Student: How does the starting minibinder sit on its target, holo-[acyl-carrier-protein] synthase from Bacillaceae?

Target: MKGGLHIYLIGSDIIEVDKVKESINYFGKKYLLKLYTDKEIDYCMRFYNTYAQNFAARFAVKEAVIKILNPSDYHISFRDIELEKNNDGSCNVRLHNNARILAKNKNINDFSVSLSHEEKYALATVIASVKRGD

Starting design: MSSLFFGKYNSPIQQLMIETVEEGLEKGKSNEEILQQLKEIVDENDDIMDEGDFILLRDLVYIVGKEKKKEEQ

Backbone model:
């Protein structure tokens, strides 16, 4: 590792919480099940006052990861990019299906994520590393 | 009203949703009426709609909602 080139990829996204909130209000689970995993839905729906902020933040993560993956010819579902909340409050990105395969093929590893949200906006920043020469 | 989504190649369902919003706004339909029309499209087609269709739907719902805020001012 020390003798190789370190390349870091970054993706970020910001979204208005009201976009997500209004879609949930009018389309409910039809909207949610197309874009979020069951685990993400179960987690976010626990928050009576801030569920929309939590959903918006997770969508921003998905967009940020898509920018890192740069899929070109791959079809990547938003459900293939999952934000997991750990017991210690930290978050992990979990990739499924074509997103997982693409990351492996491009040697993209070590996703680190930071989220911030308030009433109007949600923001995500994601950093990943590329292993070269392995 | 000019098309809100020029320069994109859209599926027939996406074109229908865009036309519904654009024609509704141009004809002065209430925002609730336009949203109900969108809901009917979704109810009839959700089994063949993909995530890109739902992202467009989200954006159209938001546009209609912003026009409602203008009417209330």

Tutor: It leans on the target with its third and fourth helices. Helix 3 covers the target's Y26 and F27 and offers acidic side chains to its K30. Helix 4 runs from the target's S77 and F78, across a largely hydrophobic patch around Y31 and F59, to the charged E16, D18, K19 and E22. All structures and binding outcomes here are computer predictions, not measurements.

Student: How does the candidate with E51T fare?

Tutor: The substitution is predicted to be deleterious. Early in helix 4, binder E51 hydrogen-bonds to target S77 and the backbone of F78. The shorter, uncharged threonine may be unable to do so, though this candidate cannot be placed reliably. The starting design remains the parent, the one on which further candidates are built.

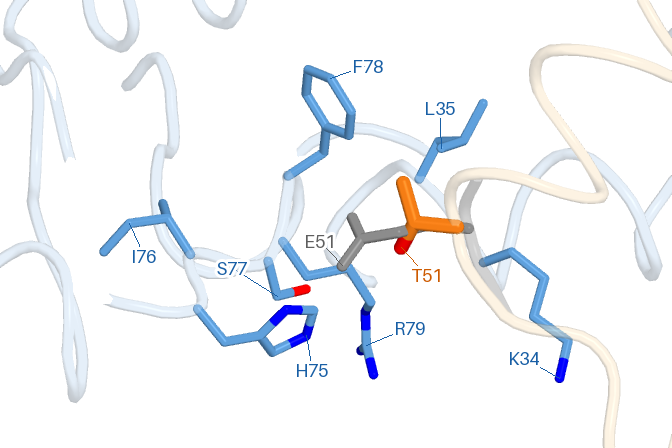
E51T laid onto the parent's pose near target S77 and F78, with the old side chain gray, the new one orange and target residues blue. Throughout, dashed lines are the polar contacts of just the one model drawn; a bond that most other predictions lack is treated as absent in the text.

Student: What about E51R, I55T, R58K and Y62F together?

Tutor: This set is also predicted to be deleterious, and its pose is uncertain. It reverses the charge facing target S77, puts a polar group where binder I55 meets target L35, F59 and F78, shortens the basic side chain beside target Y31, and removes a hydroxyl near target E16. Any of these could contribute.

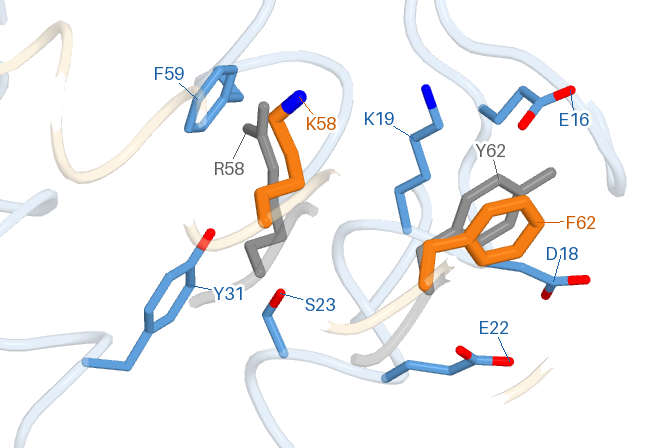
R58K and Y62F, with target E16, D18, K19 and Y31.

Student: And L35V, I55N, R58L and D59F?

Tutor: The prediction is strongly deleterious. Binder D59 can no longer form its salt bridge with target K19, and asparagine seems a poor match for the hydrophobic surface under binder I55. Without a trustworthy pose or separate candidates, the blame cannot be divided.

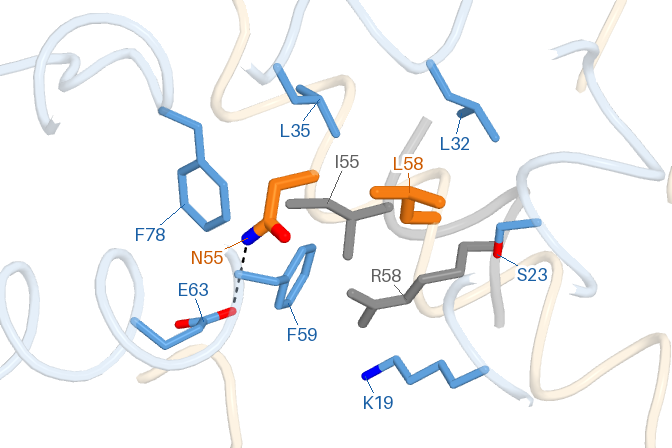
R58L and I55N among target K19, L35, F59 and F78.

Student: What happens with L35V, D43S, R58Y and K69L?

Tutor: Together they are predicted to be strongly deleterious. In the parent, D43 and K69 pair with target K30 and D18, while binder L35 rests on target Y26. Both charges go, the leucine shrinks, and a rigid ring replaces the arginine beside target Y31. No dependable structure shows which matters.

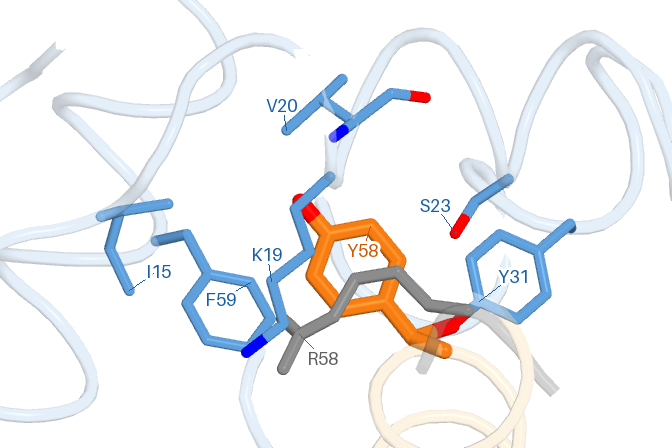
R58Y beside target K19, S23, Y31 and F59.

Student: What does D46Y do?

Tutor: It is predicted to be beneficial and enters the parent. On helix 3, binder D46 forms a salt bridge with target K30. Tyrosine trades that for a hydrogen bond to the K30 backbone and lies against both K30 and K34, keeping its own backbone bond to K34. Lysines have long hydrocarbon stems, which plausibly make a good bed for a ring.

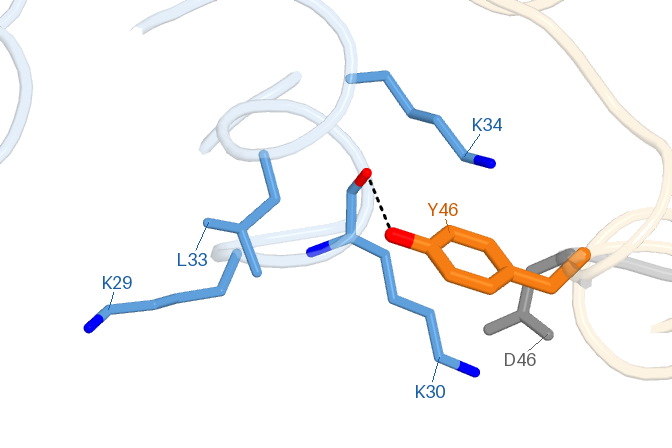
D46Y next to target K30 and K34.

Student: On that parent, how do L38M, Y46E, L57G and Y62F perform?

Tutor: They are predicted to be strongly deleterious, with no clear placement on the target. The binder gives up the new ring, the leucine touching target F27 and the hydroxyl near target E16. Glycine may also loosen helix 4, but these effects cannot be separated.

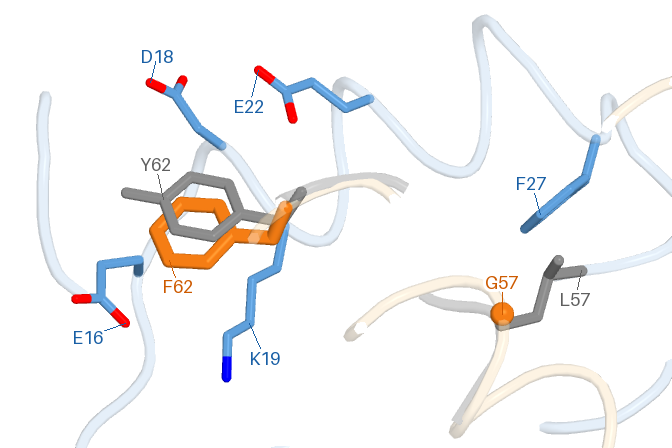
Y62F and L57G, with target E16, K19 and F27.

Student: What of S2N, V42M, F54N and I55M?

Tutor: Again the prediction is strongly deleterious, and the pose is unresolved. Binder F54 normally nestles against target K30, Y31 and K34, so a small polar replacement is a reasonable suspect. Yet binder V42 and I55 also make hydrophobic contacts; only S2 has no lasting partner.

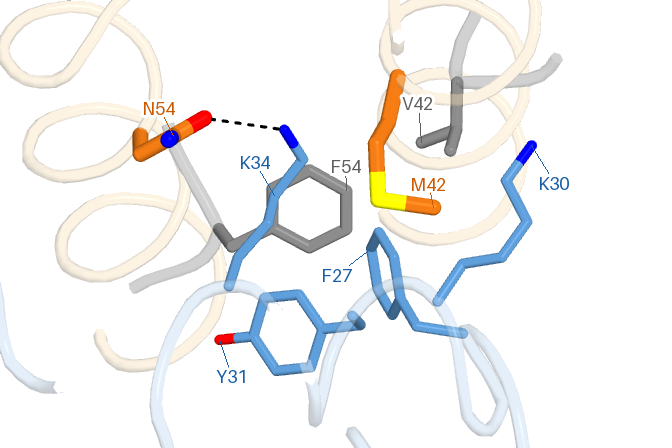
V42M and F54N near target F27, K30, Y31 and K34.

Student: And L57Y alone?

Tutor: That single substitution is predicted to be strongly deleterious. L57, on helix 4, sits against target F27. Tyrosine may be too bulky or polar for the space, though there is no reliable pose to confirm it.

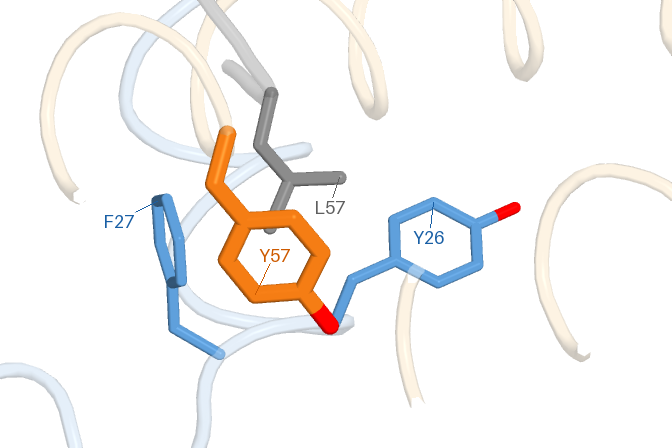
L57Y beside target Y26 and F27.

Student: How about D43E?

Tutor: It is predicted to be neutral, so the parent keeps D43. The aspartate on helix 3 forms a salt bridge with target K30, whereas the longer glutamate only grazes it. That bridge apparently adds little, as is common for exposed charge pairs.

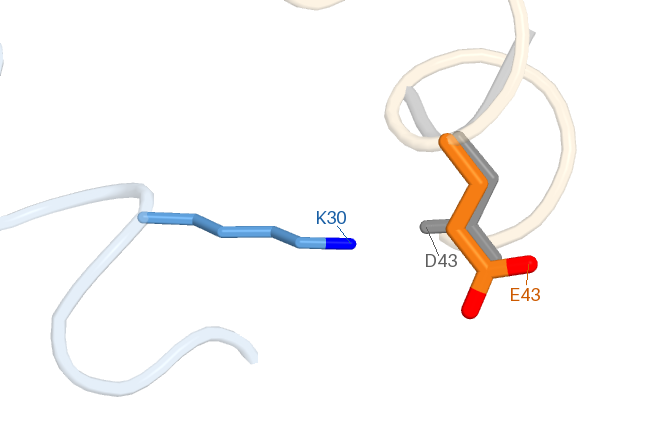
D43E with target K30.

Student: What comes of Y46F?

Tutor: Removing the hydroxyl is predicted to be deleterious. The ring still lies on target K30 and K34, but the hydrogen bond to the K30 backbone disappears, and binder F54 loses touch with K30. This suggests that tyrosine contributes more than its ring.

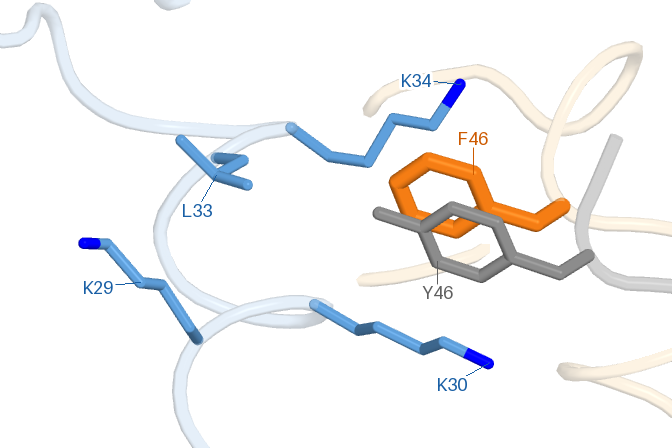
Y46F against target K30 and K34.

Student: And Y46F combined with M1V, F54N and I55L?

Tutor: The combination is predicted to be strongly deleterious and yields no convincing pose. Y46F alone costs less, so the others probably add harm. Losing the binder's F54 ring beside target Y31 is again a possible cause, but it is not isolated.

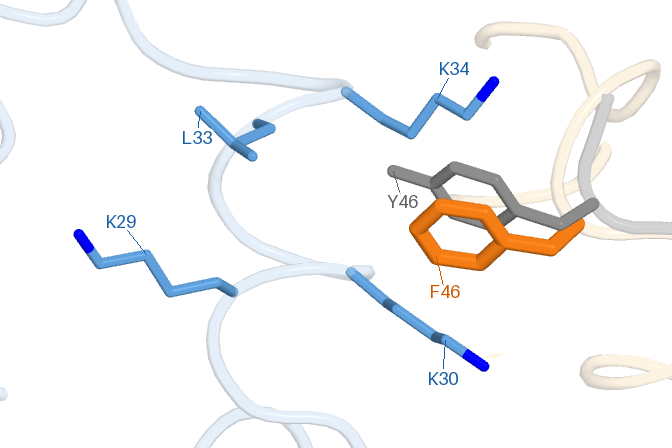
Y46F laid onto the parent's pose, near target K30 and K34.

Student: What does R58Q bring?

Tutor: It is predicted to be beneficial and is carried forward. In the middle of helix 4, glutamine keeps arginine's contacts with target K19, S23, Y31 and F59 and adds a hydrogen bond to Y31. It also removes a positive charge near target K19. Either feature could explain the gain.

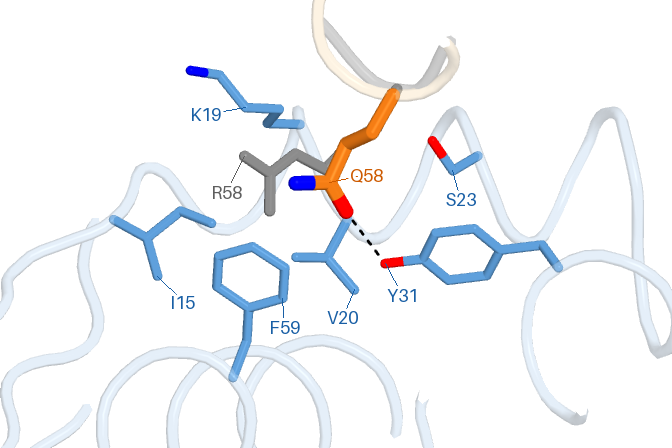
R58Q among target K19, S23, Y31 and F59.

Student: How does V42G compare with that parent?

Tutor: It is predicted to be strongly deleterious. Valine on helix 3 touches target F27, while glycine makes no lasting contact. Binder F54 also leaves target K30 and Y31, and binder Q58 leaves target F59. The valine may therefore brace the wider interface, or glycine may unsettle the helix.

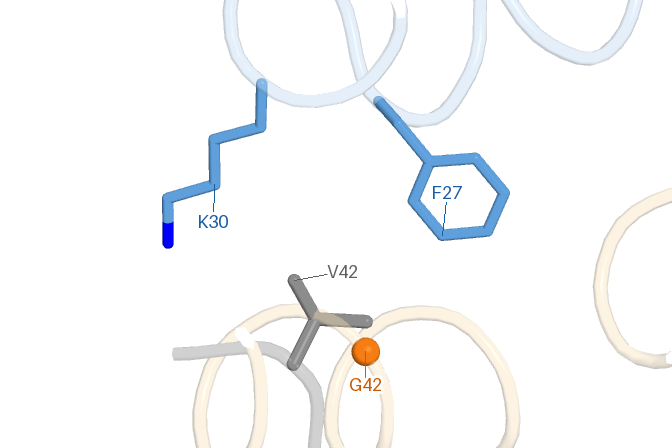
V42G near target F27 and K30.

Student: What about Y46L?

Tutor: Leucine is predicted to be strongly deleterious here. It still meets target K30 and K34 but lacks the bond to the K30 backbone, and binder D43 and F54 both let go of K30. A new backbone hydrogen bond from binder Q36 to target Y26 does not compensate. Since phenylalanine costs less, both ring and hydroxyl seem useful.

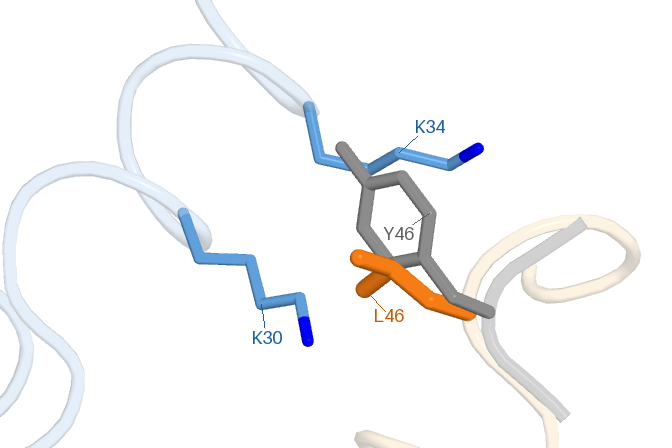
Y46L by target K30 and K34, with the old binder laid onto the new pose.

Student: And Q58W?

Tutor: The prediction is strongly deleterious. Tryptophan reaches target V20, L32, L35 and Y36 but gives up K19 and the hydrogen bond to Y31. Binder F54 and Y62 lose target K30 and D18, respectively. The large ring perhaps makes room for itself at its neighbours' expense.

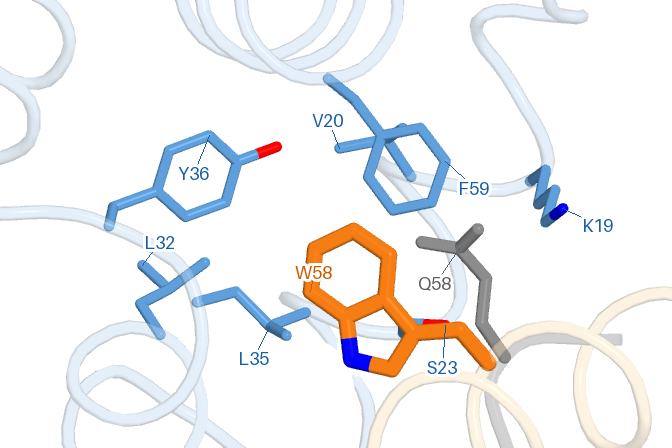
Q58W with target V20, S23, L32, L35, Y36 and F59.

Student: What is the effect of E51D?

Tutor: This substitution is predicted to be beneficial and joins the parent. In the design it replaces, E51 only rests on target S77, without the hydrogen bonds seen at the start. Aspartate keeps that contact and bonds to the backbone of target F78. The shorter acid probably presents its carboxylate better to the backbone NH, and threonine has no such group to offer.

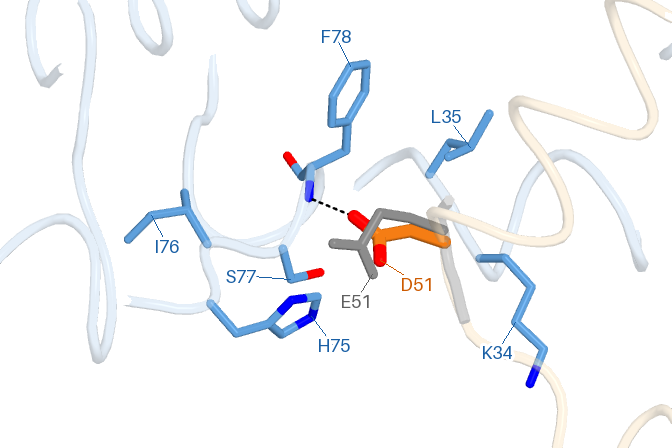
E51D beside target S77 and F78.

Student: How does K39Q fare?

Tutor: It is predicted to be neutral and is not adopted. Lysine and glutamine both lean on target F27 from helix 3, suggesting that this contact does not need the charge.

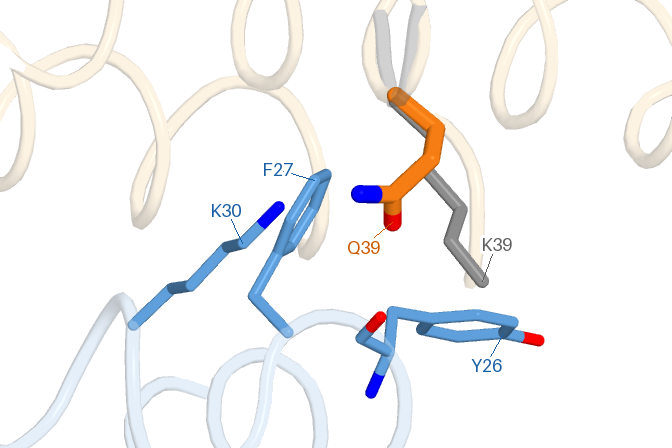
K39Q near target Y26 and F27.

Student: And Y62W?

Tutor: This too is predicted to be neutral, leaving the parent unchanged. Like tyrosine, tryptophan at this helix 4 position hydrogen-bonds to target E16 and lies against E16, D18 and K19. It also reaches target E22, with no evident gain.

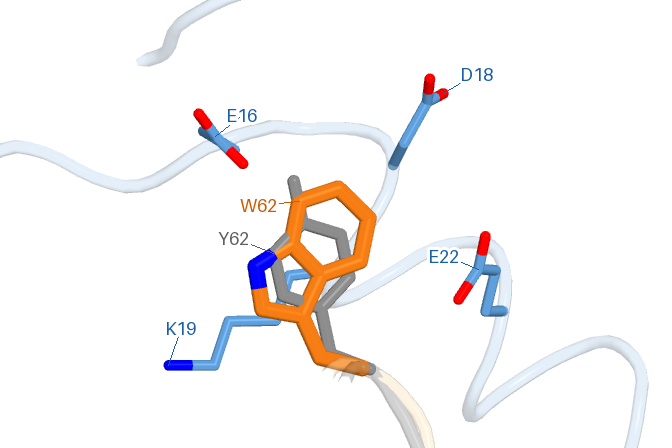
Y62W among target E16, D18, K19 and E22.

Student: What about L35I, K39Q, Y62W and G65I together?

Tutor: The set is predicted to be beneficial, and all four are kept. Binder I35 stays on target Y26, Q39 adds a hydrogen bond to that residue's backbone, and W62 again extends to target E22. Binder I65 also meets E22, where glycine had no steady partner, while binder V61 loses it. Because K39Q and Y62W are neutral alone, the gain may come from the isoleucines or from the combination.

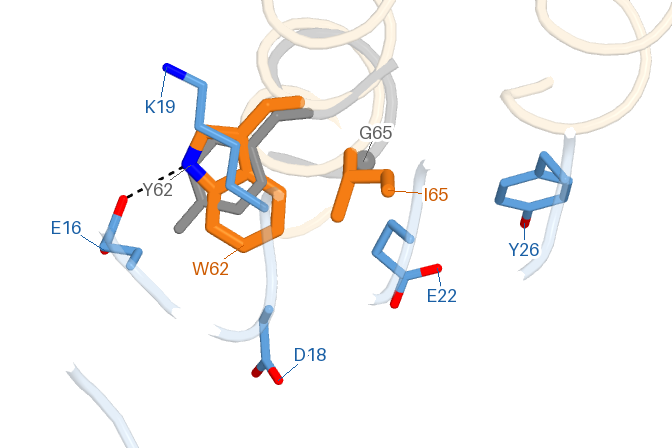
Y62W and G65I, with target E16, D18, K19, E22 and Y26.

Student: Which design is best overall?

Tutor: That last candidate, whose predicted binding is far better than the starting design's and whose interface is modelled with confidence. It carries L35I, K39Q, D46Y, E51D, R58Q, Y62W and G65I.

Final design: MSSLFFGKYNSPIQQLMIETVEEGLEKGKSNEEIIQQLQEIVDENYDIMDDGDFILLQDLVWIVIKEKKKEEQ

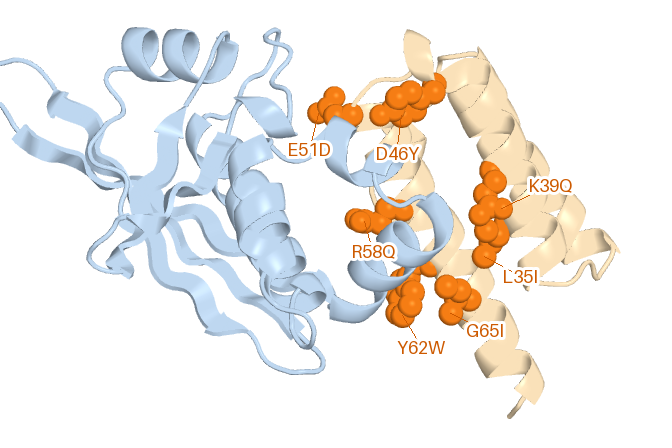
The whole final complex, with the target pale blue, the binder pale orange and side chains that differ from the start as orange spheres.

Student: So what does this target want from a binder?

Tutor: The predictions favor a hydrophobic centre with well-placed hydrogen bonds. The clearest preferences are tyrosine at binder position 46, lying on target K30 and K34; aspartate at 51, facing the backbone of target F78; and glutamine at 58, bonding to target Y31. Around target F27, they favor the binder's moderately sized aliphatic V42 and L57.

Binder F54 and I55 on the hydrophobic patch and D59 opposite target K19 look worth keeping, as do binder I35 and I65, though that evidence comes only from grouped substitutions. There is more freedom elsewhere on the binder: lysine or glutamine at 39, either acid at 43, and tyrosine or tryptophan at 62.

The predictions argue against glycine at 42, losing the hydroxyl or ring at 46, threonine at 51, tyrosine at 57 and tryptophan at 58. They favor side chains that fit while leaving the central contacts intact over those that merely touch more of the target.